Side-chain swaps in a minibinder against papillomavirus E6

The target is protein E6 from Dyoiotapapillomavirus 2: MAWRYEKLPCIFCKCPLNKVDAHYFHEGDYRCVKRENQWHAVCRPCILAVCKLERDLWEDLLRYSGDDVERISGRRLEDINVRCKICGGGVTDSEKQYNKLTKKPFYFYRRRWRTRCYDCKRAGNAGQ

Starting binder: QISPQTVKQILMALEAFLKGEDFEEAEEDEDAGGFSPEELAEFEKITKERLKAFIKKLKEKEKQ

Here is the predicted structure of the unmutated complex.
Amino acid sequence: MAWRYEKLPCIFCKCPLNKVDAHYFHEGDYRCVKRENQWHAVCRPCILAVCKLERDLWEDLLRYSGDDVERISGRRLEDINVRCKICGGGVTDSEKQYNKLTKKPFYFYRRRWRTRCYDCKRAGNAGQ
Amino acid sequence: QISPQTVKQILMALEAFLKGEDFEEAEEDEDAGGFSPEELAEFEKITKERLKAFIKKLKEKEKQ
Repeated sequence: MAWRYEKLPCIFCKCPLNKVDAHYFHEGDYRCVKRENQWHAVCRPCILAVCKLERDLWEDLLRYSGDDVERISGRRLEDINVRCKICGGGVTDSEKQYNKLTKKPFYFYRRRWRTRCYDCKRAGNAGQ
Repeated sequence: QISPQTVKQILMALEAFLKGEDFEEAEEDEDAGGFSPEELAEFEKITKERLKAFIKKLKEKEKQ
């Protein structure tokens, strides 16, 4: 239930999560972190900022095809949890398969696979 | 939208993450994507160098 994350402080900016923040934190299946004997979450603006910093740091370093992801992991793509590199949200099985078939890249950031979800495929890229 | 101070805090948290202080998902990286320990060590080495260079570049822009 997303409501249980409302008003928790963001670990980065310390602002309490509003309802929209709590929704995205819950939908992204993030875990709360206990720091200084207080539980923290992450607000949506900070999730987006972390995703951007990860792209800036690793943009072309750890870039793979969908076939590479399956070969390296030894698992089928539908069995691999993948986050959106833009918004941090979960990428659906149909989105993973679409990106594999259309040769869109996958990325390995901070020990987790990333690719672009449908909602974010137009962000900063007119060719998609 | 995000203040420069918040960006600094995020960058410092990412640096702490590379030193083994993680705020999320430690239990979910058991397979490490299927990469070997040697590959993961190489990734961390390159990542640390890029993070260091990015932080230095950001600090230089603040002085301008």

All structures and binding outcomes here were predicted by computation, and none has been measured.

1. The predicted interaction with the target benefited greatly from A13I. In the binder's first helix, Ala13 had reached only the target's Phe12, whereas Ile13 also met Ala49, Val50 and Leu53. The larger, branched side chain probably filled empty space on this hydrophobic patch. The binder's Phe17 also settled against target Val50, Glu54 and Leu57. This mutant became the best design so far.

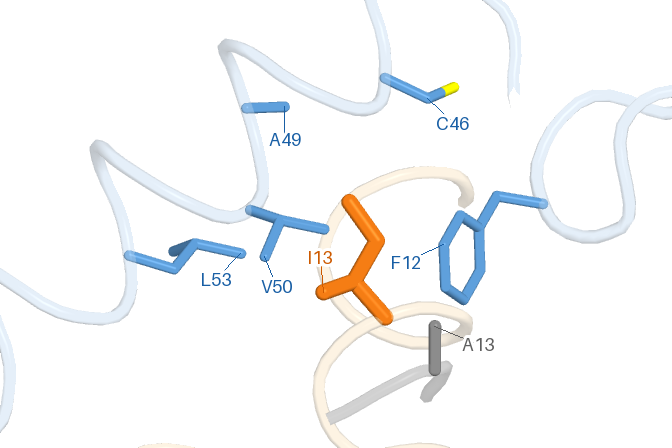
A13I by target Phe12, Cys46, Ala49, Val50 and Leu53, with the old binder overlaid on the new pose, the old side chain gray, the new one orange and target residues blue. These views use one predicted model apiece and draw its polar contacts as dashes; the discussion ignores those that don't recur across predictions.

2. With E24Q, the binder was predicted to bind less readily. Glu24, in the loop after the first helix, had formed salt bridges with target Arg83, Arg110 and Arg114. Neutral Gln24 gave those up and lay against target Arg31. Neighboring binder acids picked up salt bridges, but apparently could not replace a carboxylate within that arginine cluster. Glu24 stayed.

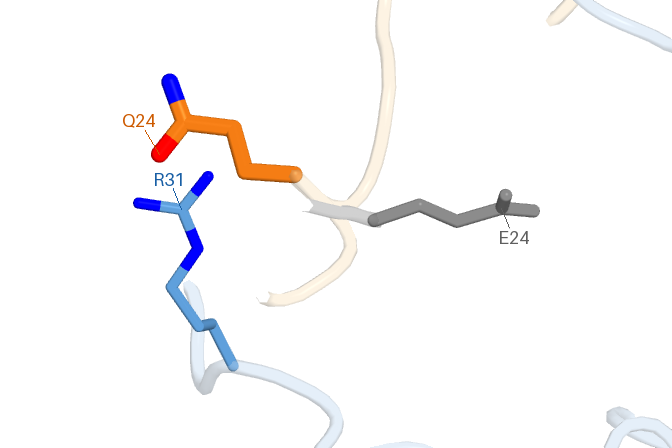
E24Q by target Arg31, with the old binder overlaid on the new pose.

3. The D31A/L51I mutant outperformed the best design so far in predicted binding. In the second helix, Asp31 had only grazed target Arg75, while Ala31 rested against Arg111. In the third, Ile51 sat against target Trp58, which Leu51 had merely brushed. Binder Glu30 and Gly33 also gained hydrogen bonds to target Asn81 and Trp113, respectively. Either swap could have improved the fit, and both were kept.

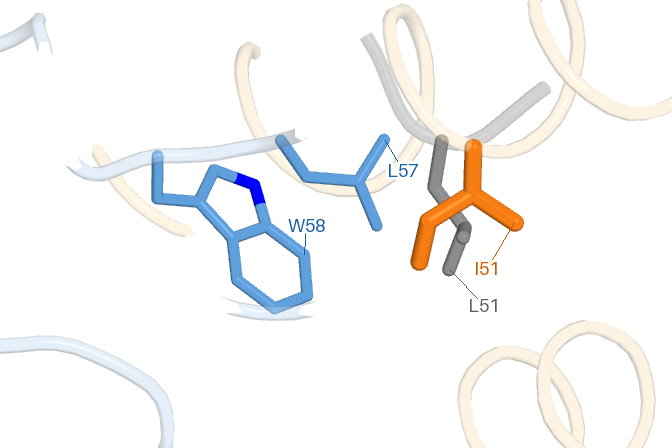
L51I by target Leu57 and Trp58.

4. The takeaway for A16F/A32K was that predicted binding improved. Phe16, like the alanine before it, touched target Phe12, probably covering more of it with its ring. Residue 32 only skimmed target Phe108 as either alanine or lysine, and the backbone of binder Glu25 gained a hydrogen bond to target Arg112. The swaps were not tested separately, and both were carried forward.

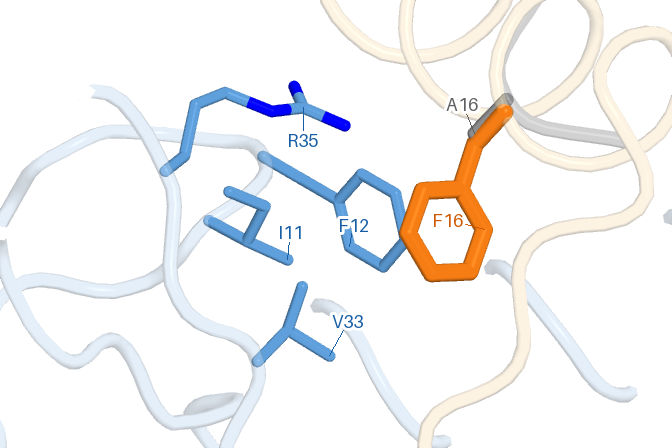
A16F by target Ile11, Phe12, Val33 and Arg35.

5. Put simply, F17W left the modelled binder sticking about as tightly as before. Phe17 had spanned target Val50, Glu54, Leu57, Trp58 and Arg110, and Trp17 covered much the same surface, trading Leu57 for Leu53. The site seemed to have room for a larger ring without rewarding it, so Phe17 stayed.

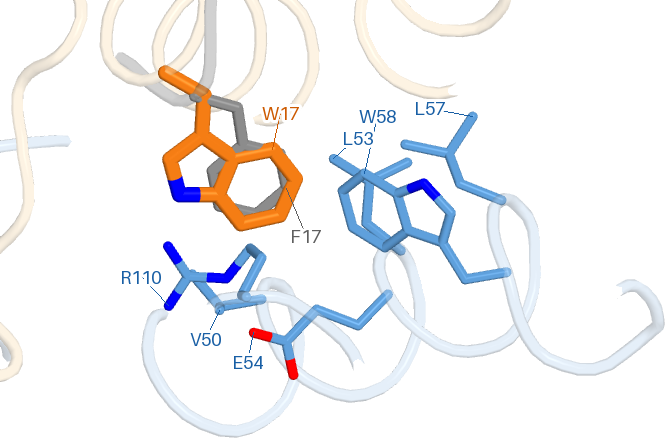
F17W by target Val50, Leu53, Glu54, Leu57, Trp58 and Arg110.

6. Computationally, the P4K mutant bound comparably to the best design so far. Neither proline nor lysine at this spot, early in the first helix, made lasting contact with the target, which likely explains the indifference. Binder Leu14 lost touch with target Leu53, and binder Glu24 with Arg114, at no apparent cost. The swap was dropped.

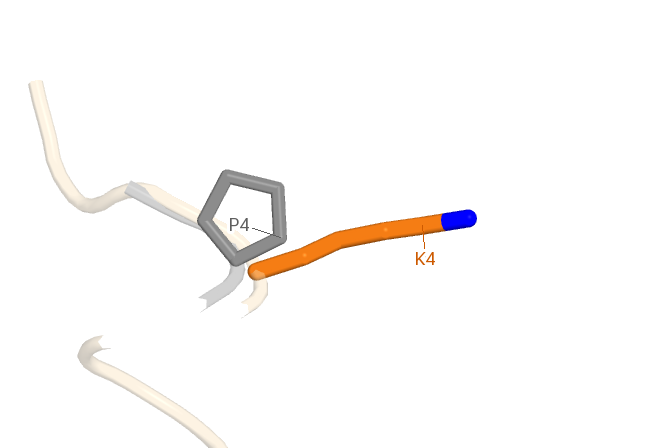
P4K, with no target residue near enough to be drawn.

7. The predicted interaction suffered with F17L. Leu17 held on to target Arg110 but lost Val50, Glu54, Leu57 and Trp58, and the binder's Phe54 also came away from target Leu57. Leucine is hydrophobic too, but it probably lacked the reach and broad face that let phenylalanine or tryptophan span this site. Phe17 was retained.

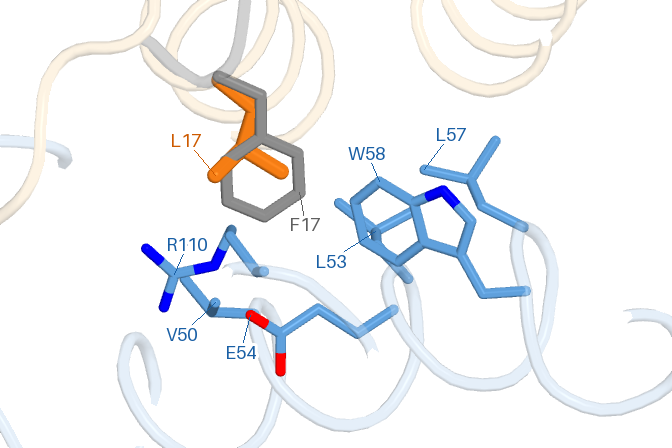
F17L by target Val50, Leu53, Glu54, Leu57, Trp58 and Arg110.

8. With I13L, the binder was expected to bind far less readily. Leu13 touched the same target residues as Ile13 (Phe12, Ala49, Val50 and Leu53), so its partners alone don't explain the drop. Nearby, binder Gln9 lost target Cys46 and binder Ile10 lost Leu53. Leucine branches one carbon farther from the backbone, which may have changed how the helix sat. Ile13 stayed.

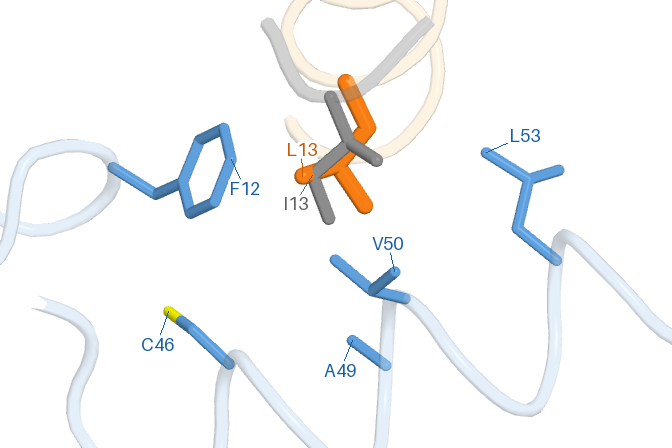
I13L by target Phe12, Cys46, Ala49, Val50 and Leu53.

9. The I10E/D22R mutant roughly matched the best design so far in predicted binding. Glu10 leaned on target Leu53 as Ile10 had. In the loop, Arg22 gave up Asp22's salt bridges to target Arg110 and Arg111 and lay against Arg111 despite their like charges. Those bridges may have been dispensable, although one swap could have masked the other. Neither was adopted.

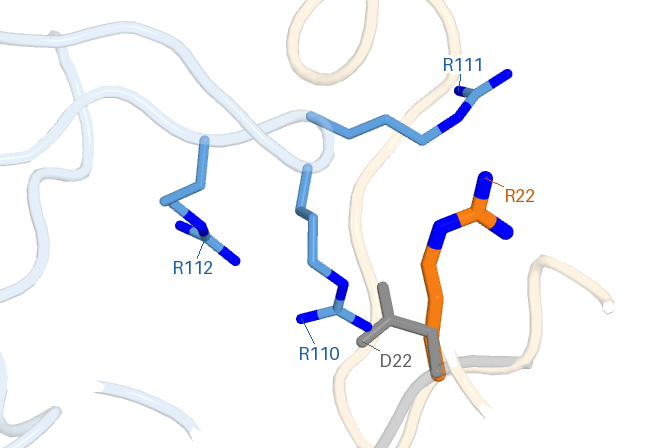
D22R by target Arg110, Arg111 and Arg112.

10. For Q9L/F23M, predicted binding held steady. In the first helix, Leu9 kept Gln9's contact with target Cys46 and added Phe12. In the loop, Met23 kept target Tyr30, Val42 and the backbone hydrogen bond to Arg31, but lost Phe12 and Val50. A small hydrophobic gain may have offset a small loss. The mutant was set aside.

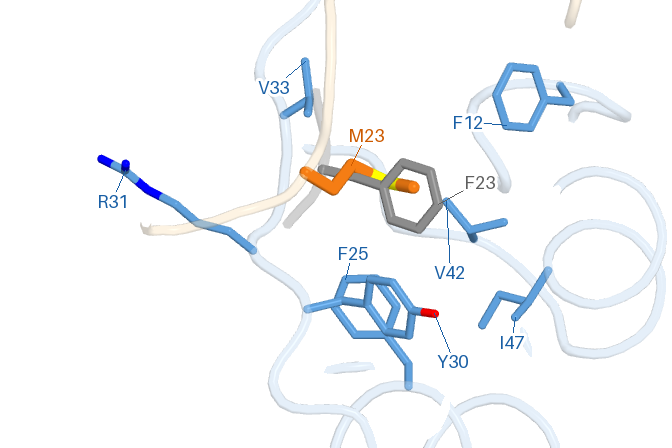
F23M by target Phe12, Phe25, Tyr30, Arg31, Val33, Val42 and Ile47.

11. In short, F23W made the modelled binder stick less tightly. Trp23 met target Phe12, Tyr30, Val42 and Val50 just as Phe23 had, and kept the backbone hydrogen bond to Arg31, so the contacts offer no explanation. The bulkier ring may have been cramped in a pocket that accepted phenylalanine and, alongside Q9L, methionine. Phe23 stayed.

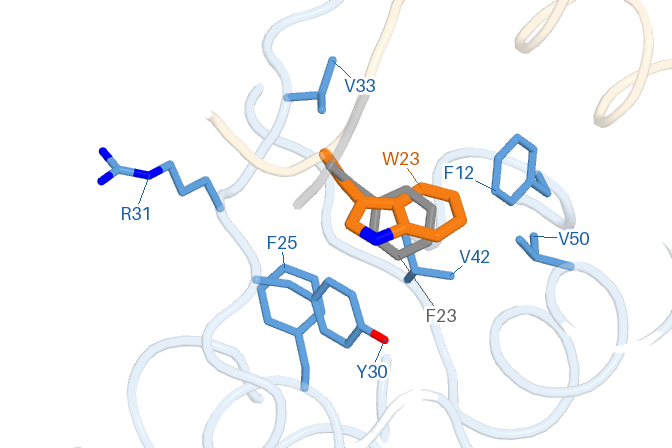
F23W by target Phe12, Phe25, Tyr30, Arg31, Val33, Val42 and Val50.

12. In the calculations, I10V/L40F bound unfavorably compared with the best design so far. Val10 still touched target Leu53, and Phe40, in the third helix, was as marginal against target Phe108 as Leu40 had been. Elsewhere, binder Glu25 lost its backbone hydrogen bond to target Arg112, and binder Phe43 lost target Leu62. That hints at a shifted fit, but neither swap could be singled out, and both were discarded.

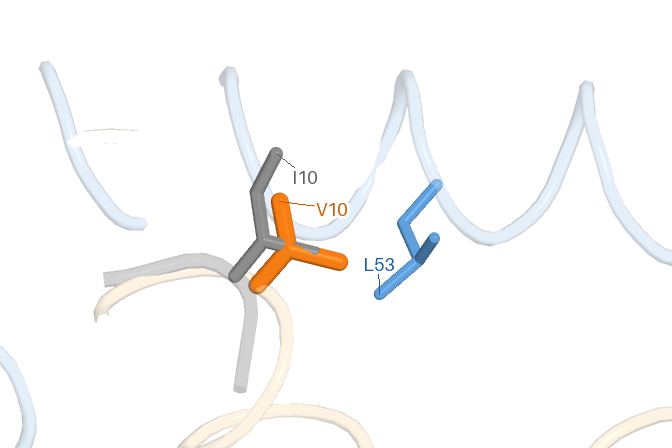
I10V by target Leu53.

13. The modelled interaction benefited from M12A/T47S. Both side chains shrank yet kept their partners: binder Ala12 still touched target Phe12, and Ser47, in the third helix, preserved Thr47's contact and hydrogen bond with target Trp58. Binder Ile51 additionally reached target Leu57. Trimming bulk may have let the helices settle closer, though which swap mattered is unknown. This became the best design so far.

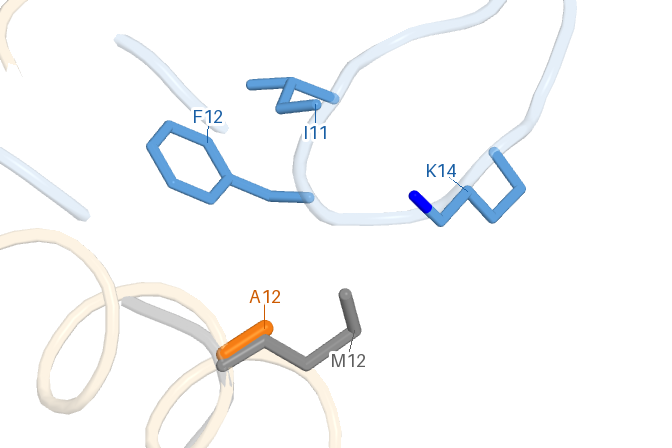
M12A by target Ile11, Phe12 and Lys14.

14. With I2L/L40N, the binder was predicted to bind as before. Residue 2, at the amino terminus, had no consistent target contact in either form, and polar Asn40 skimmed target Phe108 just as Leu40 had. Both positions seemed too peripheral for these swaps to matter, and neither swap was kept.

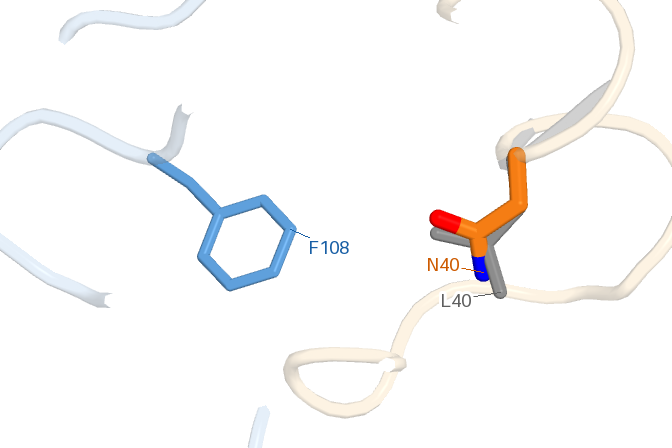
L40N by target Phe108.

15. The F17W/D22S mutant was level with the best design so far in predicted binding. Trp17 again traded target Leu57 for Leu53, while Ser22 lost Asp22's salt bridge to target Arg110. Binder Glu24 lost its bridges to target Arg112 and Arg114, as binder Glu30 gained one to Arg112. Since F17W alone had been neutral, the charge at position 22 again looked dispensable. The mutant was not carried forward.

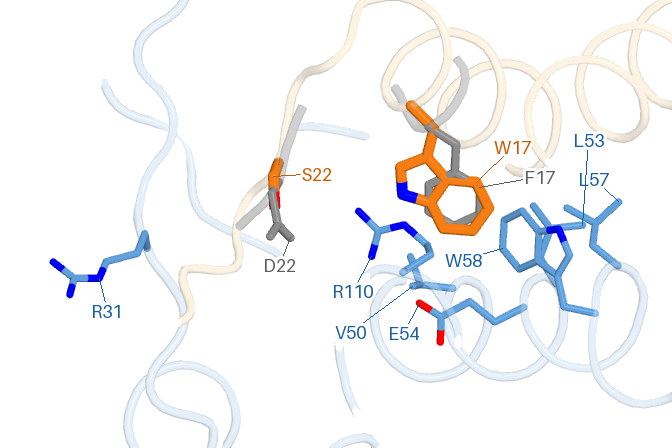
F17W/D22S by target Arg31, Val50, Leu53, Glu54, Leu57, Trp58 and Arg110.

16. The takeaway for F17V/K32E was that predicted binding deteriorated. Val17 retained only target Arg110, losing Val50, Glu54, Leu57 and Trp58, while Glu32, like Lys32, hardly met target Phe108. The resemblance to F17L points to the missing ring as the likely cause, although the charge reversal could have contributed. Both swaps were dropped.

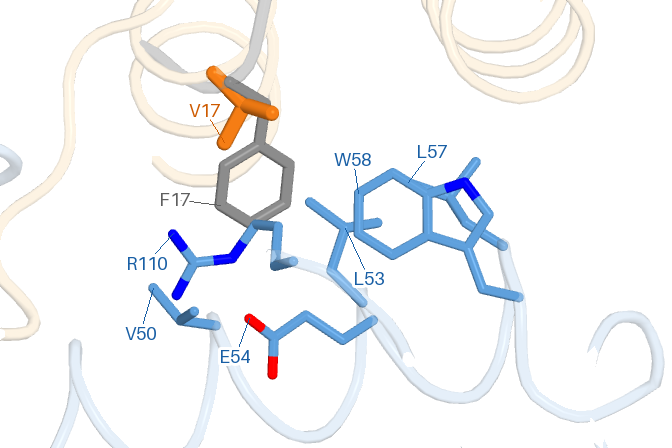
F17V by target Val50, Leu53, Glu54, Leu57, Trp58 and Arg110.

The best design overall was mutant 13, carrying M12A/A13I/A16F/D31A/A32K/T47S/L51I. It had a confidently modelled interface and was predicted to bind far better than the starting binder.

Final sequence: QISPQTVKQILAILEFFLKGEDFEEAEEDEAKGGFSPEELAEFEKISKERIKAFIKKLKEKEKQ

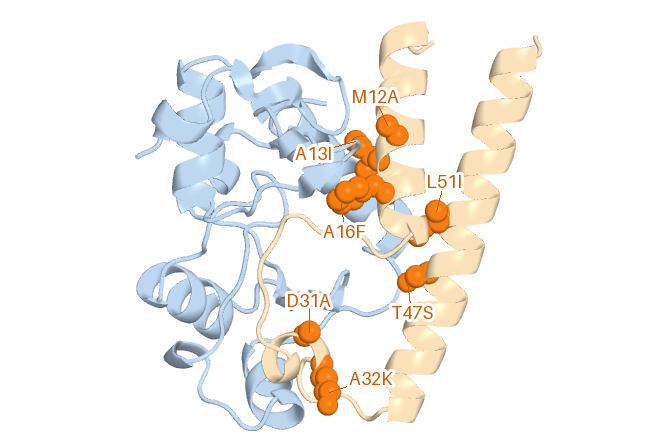
The whole final complex, with the target pale blue, the binder pale orange and side chains that differ from the start as orange spheres.

For this target, the predictions favor a closely fitted hydrophobic face beside an acidic loop. Binder position 13 wants isoleucine against target Phe12, Ala49, Val50 and Leu53, as both alanine and leucine fared far worse. Position 17 wants an aromatic ring, phenylalanine or tryptophan, reaching from target Val50 to Trp58 and Arg110. Position 24 wants a negative charge among target Arg83, Arg110 and Arg114, whereas the charge at 22 appears optional. Position 23 suits phenylalanine, or perhaps methionine, against target Tyr30 and Val42.

The predictions also favor Phe16 and a small residue 12 by target Phe12, and Ser47 and Ile51 by target Trp58, though each arrived in a pair, as did Ala31 and Lys32. Binder Phe35, against target Tyr64, Ile72, Phe108 and Trp113, and binder Arg50, bridging to target Asp60, belong to the modelled interface but were never varied. The changes to avoid are leucine or alanine at 13, a smaller aliphatic side chain at 17, tryptophan at 23 and a neutral amide at 24.